Side-chain replacements in a nanobody against a DUF4180 domain protein

The target was a DUF4180 domain-containing protein from Nocardiaceae.

Target sequence: MTTFQPTTKGDELMVYDDTGDPVEALDAIGATWGHEVAAVAIPISRLPPGFLDLSTGVAGEYLQKMVQYKVLIAIVGDISTEVGRSEPLAAFVRESNRGRHVWFVNTVDDVHARVA

Starting nanobody, numbered sequentially rather than by an antibody scheme: EVQLQASGGGLVQAGGSLRLSCAASGRTYNAYVMAWFRQAPGKEREFVTAIDLETGIASYTDSVKGRFTISRDNAKNTVYLEMNSLKPEDTAVYYCATFALERGGYGGRERRKVYWGQGTQVTVSS

Predicted complex (target, then binder):
Amino acid sequence: MTTFQPTTKGDELMVYDDTGDPVEALDAIGATWGHEVAAVAIPISRLPPGFLDLSTGVAGEYLQKMVQYKVLIAIVGDISTEVGRSEPLAAFVRESNRGRHVWFVNTVDDVHARVA
Amino acid sequence: EVQLQASGGGLVQAGGSLRLSCAASGRTYNAYVMAWFRQAPGKEREFVTAIDLETGIASYTDSVKGRFTISRDNAKNTVYLEMNSLKPEDTAVYYCATFALERGGYGGRERRKVYWGQGTQVTVSS
Repeated sequence: MTTFQPTTKGDELMVYDDTGDPVEALDAIGATWGHEVAAVAIPISRLPPGFLDLSTGVAGEYLQKMVQYKVLIAIVGDISTEVGRSEPLAAFVRESNRGRHVWFVNTVDDVHARVA
Repeated sequence: EVQLQASGGGLVQAGGSLRLSCAASGRTYNAYVMAWFRQAPGKEREFVTAIDLETGIASYTDSVKGRFTISRDNAKNTVYLEMNSLKPEDTAVYYCATFALERGGYGGRERRKVYWGQGTQVTVSS
């Protein structure tokens, strides 16, 4: 299930709840059409299996679609364990958070703060 | 200020083929993607396929992959959807859509402005 939460600037965050099947990238992208969406917030639990293991290629394929369709995605949840186990993931998260295409944050409120 | 005209729908038997067209006019220079959506009776509109207008890279949902092909003719500002091996579950109104990035919306950040074409009916009989 998704909700649309107003930002301080008047557009919306499209926010996925943390229950349900994994959300395919094209489904999330398609759901933004017709809405004034600043970012899509997706919990870790709603990402395809293997997303946080960069060697699977799952994250790369998923996020390439988000970039292609100009959708800013915020991945929500505590991934400190996974980051601690993988320097490639740690580096990827650090570089992603310096940009404006993919963010890794702990909470939806963090997404609101970033788009404010 | 982008106008989209979809055409090419019709009635075909299962296993048949159709070719849809989506012609764009107006301020098309800011469009990044041309997409097809479809809406079956009683269902939500769903994404089907799209093509990146700069790179030509296409994306397809799993249900149409291998059967549908999207292509573009930049000289005509037109996108085509070749639909092969059609099934009754492909029956829907098909809509083309695009978006453009517009400056200065929402505190200065870019805004995705979406434009929809009128639908064209595709009916696949068994």

Nothing here was measured: every structure and binding outcome is a computed prediction.

Adding proline in place of the binder's Ala58, in CDR2, tightened predicted binding. Neither residue steadily touched the target, so contacts did not explain the gain, although proline may have stiffened the nearby backbone. This variant became the parent, the best design so far and the basis for further replacements.

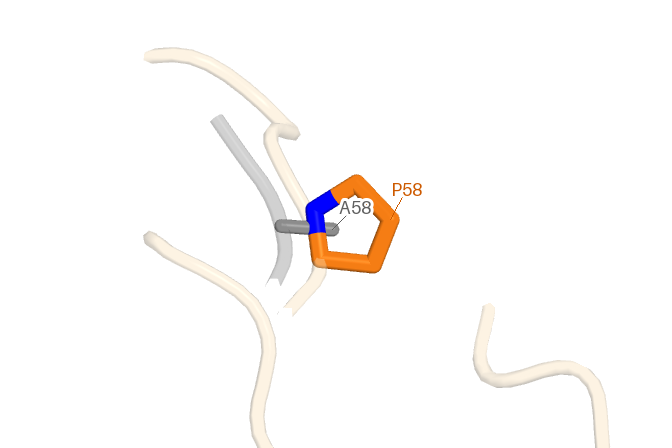
Proline in place of Ala58, with the old side chain gray and the new one orange; target residues, blue in the close-ups, are too distant to appear. These views use one predicted model apiece and draw its polar contacts as dashes; the discussion ignores those that don't recur across predictions.

With the parent as the baseline, lysine in place of Arg111 in CDR3 sharply lowered predicted affinity. Arginine had formed a salt bridge with the target's Glu36. Lysine kept that bridge and also packed against the glutamate, leaving the loss unexplained. Arg111 stayed.

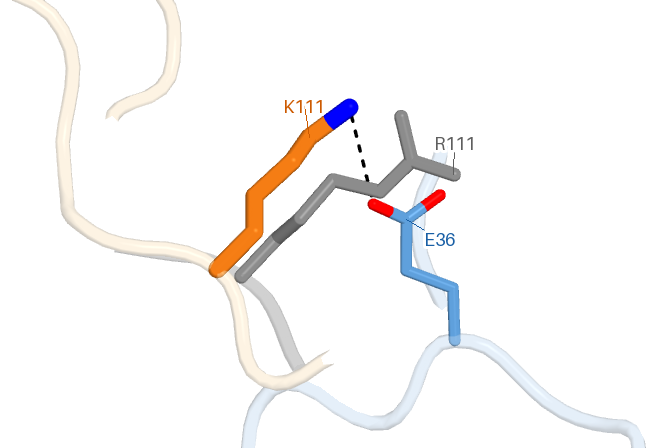
Lysine in place of Arg111, with target Glu36.

Swapped into the parent, isoleucine in place of Val114 in CDR3 severely impaired modelled binding. Valine had rested against the target's Trp33. The variant could not be placed reliably on the target, so crowding by the extra carbon was only a possible cause. Valine was retained.

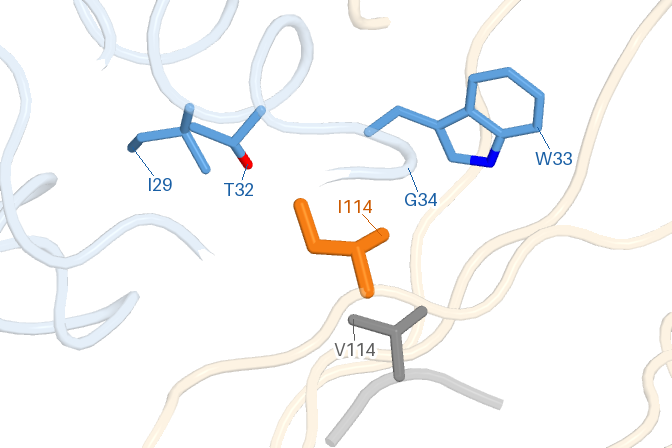
Isoleucine in place of Val114, with target Ile29, Thr32, Trp33 and Gly34.

With methionine in place of Phe99 and isoleucine in place of Val114, both in CDR3, predicted binding appeared greatly diminished. Phenylalanine had touched the target's Trp33, Tyr69 and Lys70, whereas methionine reached only Trp33, which isoleucine also contacted. Since isoleucine had been damaging alone, this rejected pair said little about methionine.

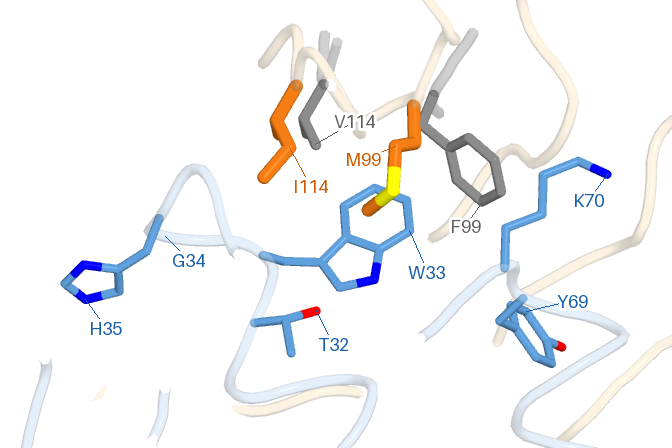
Methionine at 99 and isoleucine at 114, with target Thr32 through His35, Tyr69 and Lys70.

Phenylalanine in place of Asp52 in CDR2 was examined next, and it greatly diminished computed binding. Aspartate had only grazed the target's Gln68, while the ring lay against both Gln68 and Tyr69. However, the binder's Ser59 lost its hold on target Leu26 and Tyr69, suggesting that the added bulk displaced useful contacts. The parent stood.

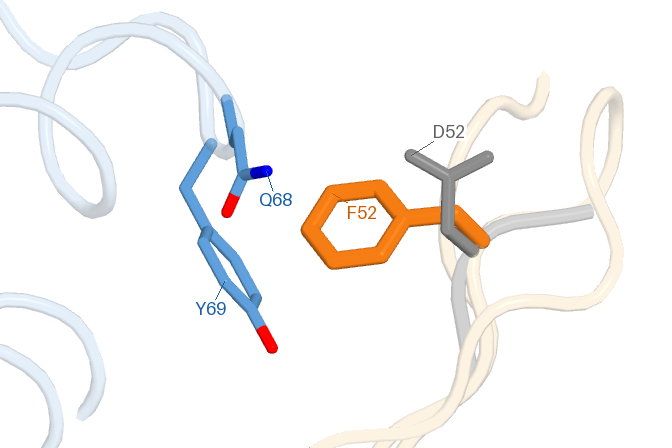
Phenylalanine in place of Asp52, with target Gln68 and Tyr69.

Introducing glutamine in place of Leu101 in CDR3 markedly decreased predicted affinity. Both residues lay against the target's Lys70, but the binder's Phe99 lost contact with that lysine in the variant. A lysine's long hydrocarbon stem may be better served by nonpolar leucine, which was kept.

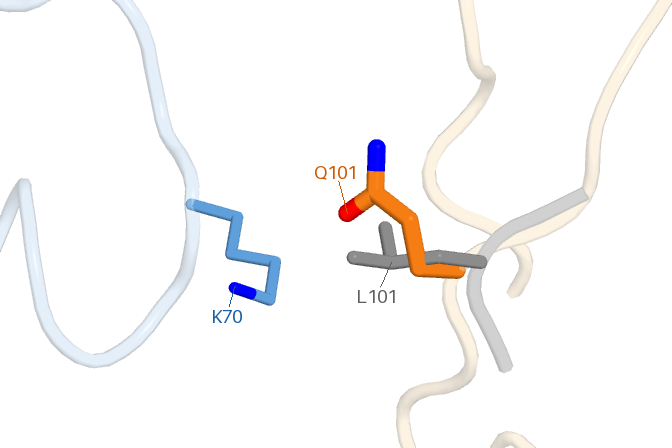
Glutamine in place of Leu101, with target Lys70.

Adding isoleucine in place of Tyr32 in CDR1 made essentially no difference to expected binding. Tyrosine had packed against the target's Lys70, which isoleucine hardly reached, so that contact seemed to contribute little in this parent. With nothing gained, tyrosine remained.

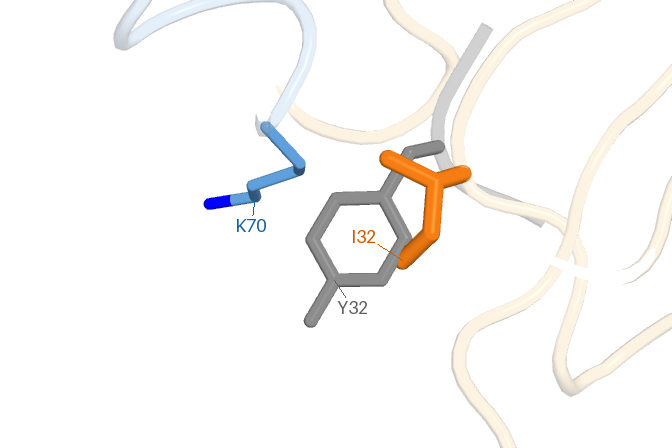
Isoleucine in place of Tyr32, with target Lys70.

Relative to the parent, asparagine in place of Arg109 together with glutamate in place of Arg112, both in CDR3, lowered predicted affinity steeply. Arg109 had formed a salt bridge with the target's Asp11, a hydrogen bond to the Val115 backbone and packing contacts with Lys9 and Val115. Arg112 had hydrogen-bonded to target Thr32 and the Tyr69 backbone and leaned on Lys70. The variant had no dependable binding arrangement, and the blame could not be divided. Both arginines stayed.

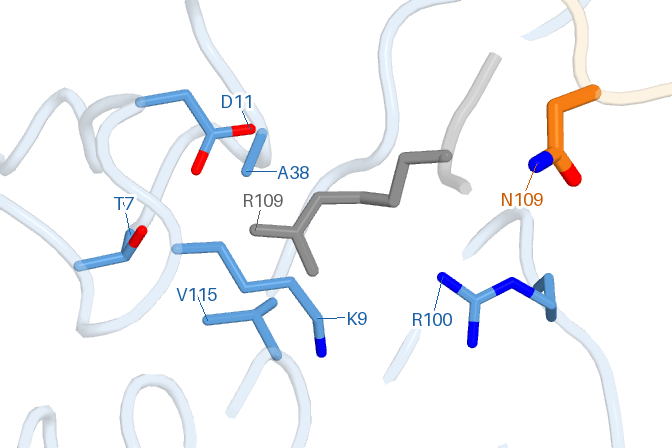
Asparagine in place of Arg109, overlaid on the parent's pose, with target Thr7, Lys9, Asp11, Ala38, Arg100 and Val115.

Swapped into the parent, tyrosine in place of Phe99 impaired modelled binding. It still touched the target's Trp33 and gained hydrogen bonds to Thr32, but gave up Tyr69 and Lys70. Those bonds may not have repaid the cost of bringing a hydroxyl into largely nonpolar surroundings. The variant was dropped.

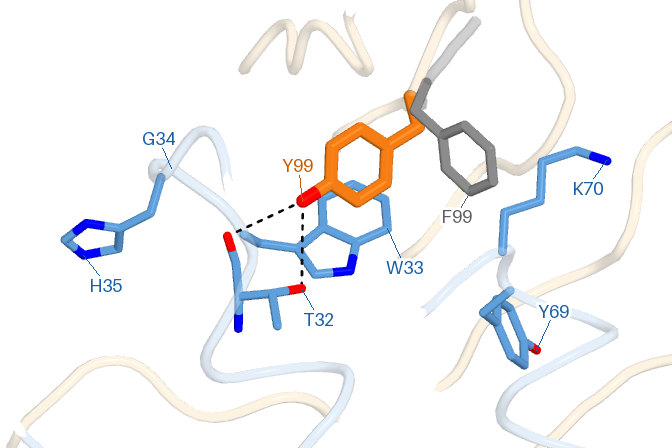
Tyrosine in place of Phe99, with target Thr32 through His35, Tyr69 and Lys70.

In the presence of threonine in place of Ser59 in CDR2, predicted binding appeared much weaker. Threonine preserved the packing against the target's Leu26 but lost serine's hydrogen bond to Tyr69, perhaps because its methyl group turned the hydroxyl away. Serine was kept.

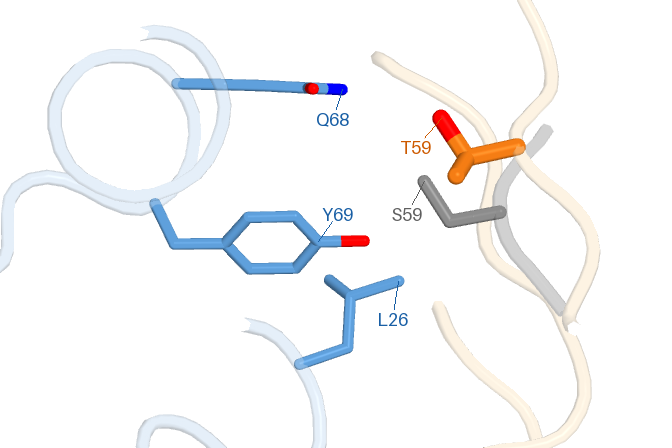
Threonine in place of Ser59, with target Leu26, Gln68 and Tyr69.

Threonine in place of Tyr106 in CDR3 was then examined, and computed binding fell greatly. The tyrosine ring had spanned the target's Lys9, Gly10, Asp11 and Glu36. Threonine was probably too short to cover that surface, although the variant's position on the target was too uncertain to confirm this. Tyr106 remained.

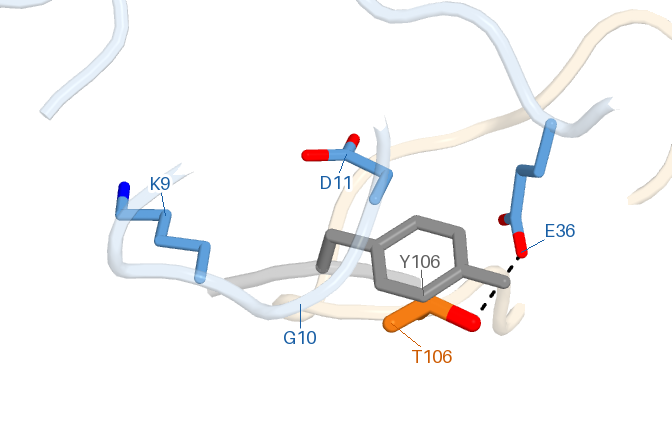
Threonine in place of Tyr106, with target Lys9, Gly10, Asp11 and Glu36.

Introducing valine in place of Arg111 strongly decreased predicted affinity. No trustworthy complex emerged, and the variant was discarded. Valine could not have reproduced the salt bridge to the target's Glu36, but charge alone was an incomplete explanation, since lysine had also fared badly.

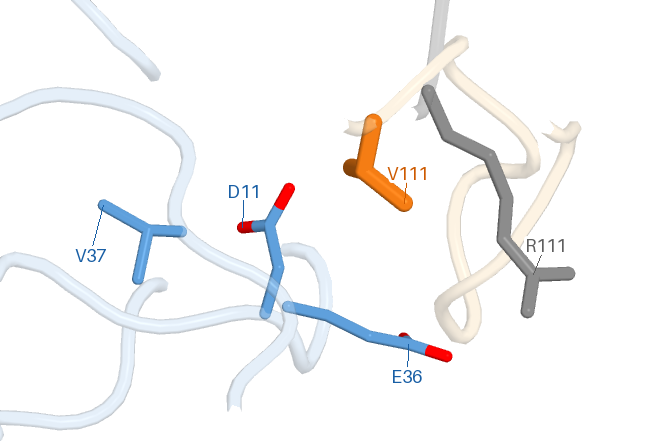
Valine in place of Arg111, with target Asp11, Glu36 and Val37.

Adding methionine in place of Phe99 along with lysine in place of Arg111 made predicted binding tighter. Methionine touched only the target's Trp33, and lysine lay against Glu36 without a salt bridge, so the contacts offered no clear reason. Lysine alone had been very harmful in the same parent, so methionine helped in its presence, perhaps by letting CDR3 settle differently. Methionine was never tried alone. The pair was carried forward as the new parent.

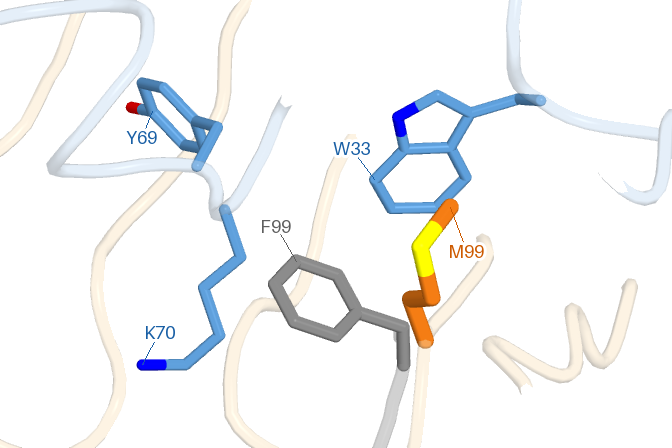
Methionine in place of Phe99, with target Trp33, Tyr69 and Lys70.

Against this parent, aspartate in place of Arg109 lowered predicted affinity. Arginine, although near the target's positive Lys9 and Arg100, had paired with Asp11, bonded to the Val115 backbone and packed against Lys9, Ala38 and Val115. Aspartate made no lasting contact, and the binder's Tyr106 also let go of target Lys9, Gly10 and Asp11. The long, positive side chain apparently anchored this part of the loop, and it stayed.

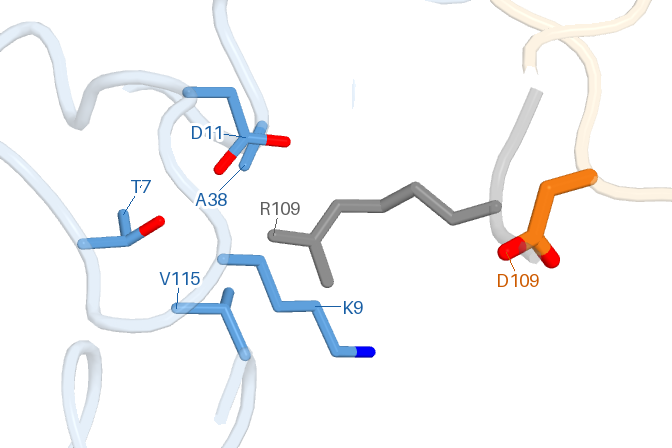
Aspartate in place of Arg109, with target Thr7, Lys9, Asp11, Ala38 and Val115.

Swapped into the parent, leucine in place of Lys113 in CDR3 boosted modelled binding. Neither residue consistently touched the target, so the effect was presumably indirect. The binder's Tyr32 gained packing and a hydrogen bond with target Tyr69, and Arg112 gained a backbone hydrogen bond to Glu36, while Lys111 lost contact with that glutamate. This variant became the parent.

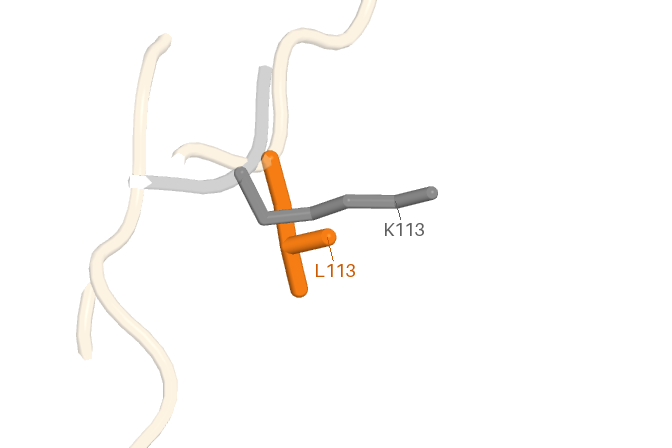
Leucine in place of Lys113, with no target residue near enough to draw.

With isoleucine in place of Val114 in this newer parent, predicted binding again appeared greatly diminished. Isoleucine touched the target's Gly34 as well as Trp33, but the binder's Arg112 lost hydrogen bonds to Glu36 and the Lys70 backbone. As in the earlier isoleucine variants, the site seemed intolerant of extra bulk, and valine stayed.

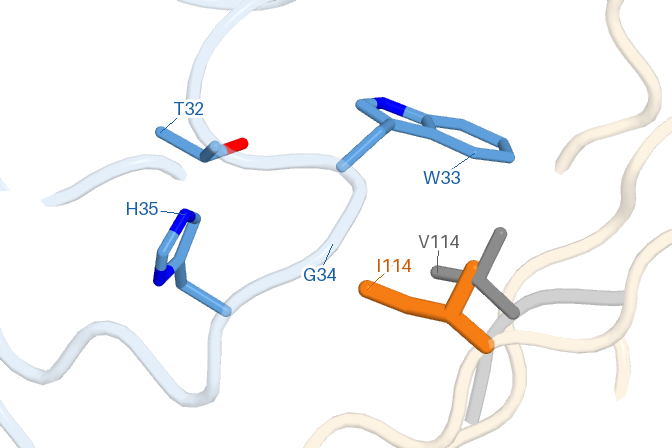
Isoleucine in place of Val114, with target Thr32 through His35.

Aspartate in place of Ala35 in CDR1 was examined, and it severely diminished computed binding. Alanine had sat against the target's Trp33, whereas aspartate touched Tyr69. The binder's Val33 also lost Trp33, and its framework residues Phe37 and Phe47 lost target Gly30. A charge in this nonpolar patch probably disturbed the fit, and alanine was retained.

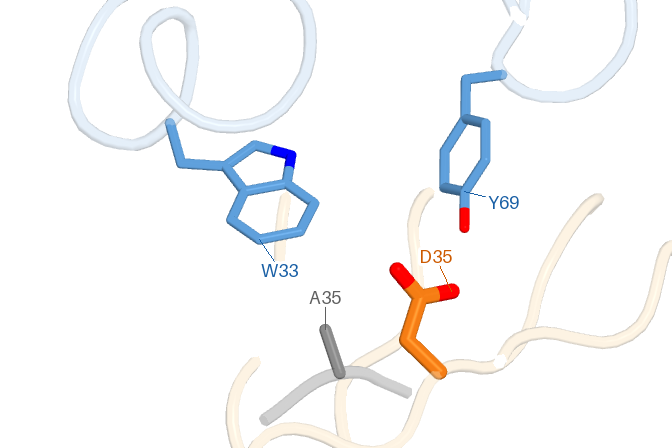
Aspartate in place of Ala35, with target Trp33 and Tyr69.

Introducing threonine in place of Gly108 in CDR3 decreased predicted affinity. Neither made a stable target contact, yet the binder's Tyr106 lost target Lys9 and Gly10, and Tyr32 lost its hydrogen bond to Tyr69. The loop may have needed glycine's backbone freedom, and the parent was unchanged.

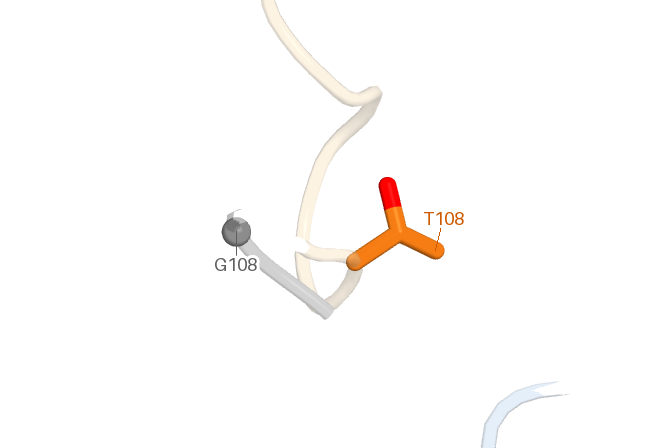
Threonine in place of Gly108, with no target residue near enough to draw.

The best design overall carried Pro58, Met99, Lys111 and Leu113. It was predicted to bind far better than the starting nanobody, with a confidently modelled interface.

Final sequence: EVQLQASGGGLVQAGGSLRLSCAASGRTYNAYVMAWFRQAPGKEREFVTAIDLETGIPSYTDSVKGRFTISRDNAKNTVYLEMNSLKPEDTAVYYCATMALERGGYGGREKRLVYWGQGTQVTVSS

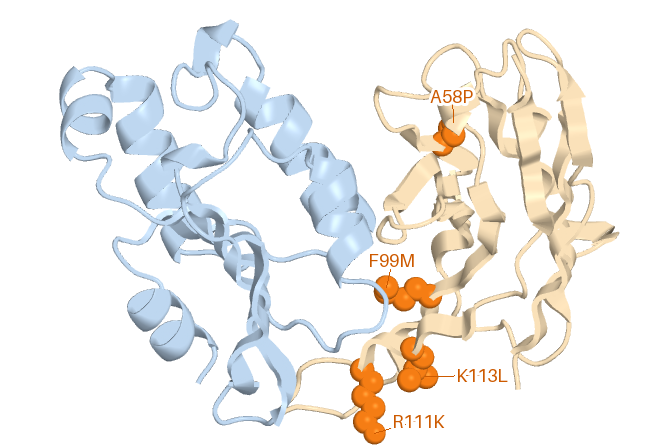
The final complex, with the target pale blue, the binder pale orange and the side chains that differ from the start as orange spheres.

Overall, the predictions favored a snug, nonpolar surround for the target's Trp33, supplied by the binder's Val33, Ala35, Phe37, Ala97, Met99, Val114 and Trp116, with Met99 supported only alongside Lys111. They favored a small hydroxyl side chain at binder position 59 for target Tyr69, and leucine at 101 against Lys70. Around target Asp11, they favored an aromatic ring at 106 and arginine at 109, while Arg112, never replaced alone, supplied hydrogen bonds to target Thr32, Glu36 and Lys70. Away from direct contact, proline at 58, glycine at 108 and leucine at 113 were preferred.

The predictions disfavored extra bulk at 52, 59 and 114, polar replacements at 35, 99 and 101, short side chains at 106 and 111, and a reversed charge at 109. New contacts at a replaced residue were a poor guide to predicted binding, often arriving as others were lost.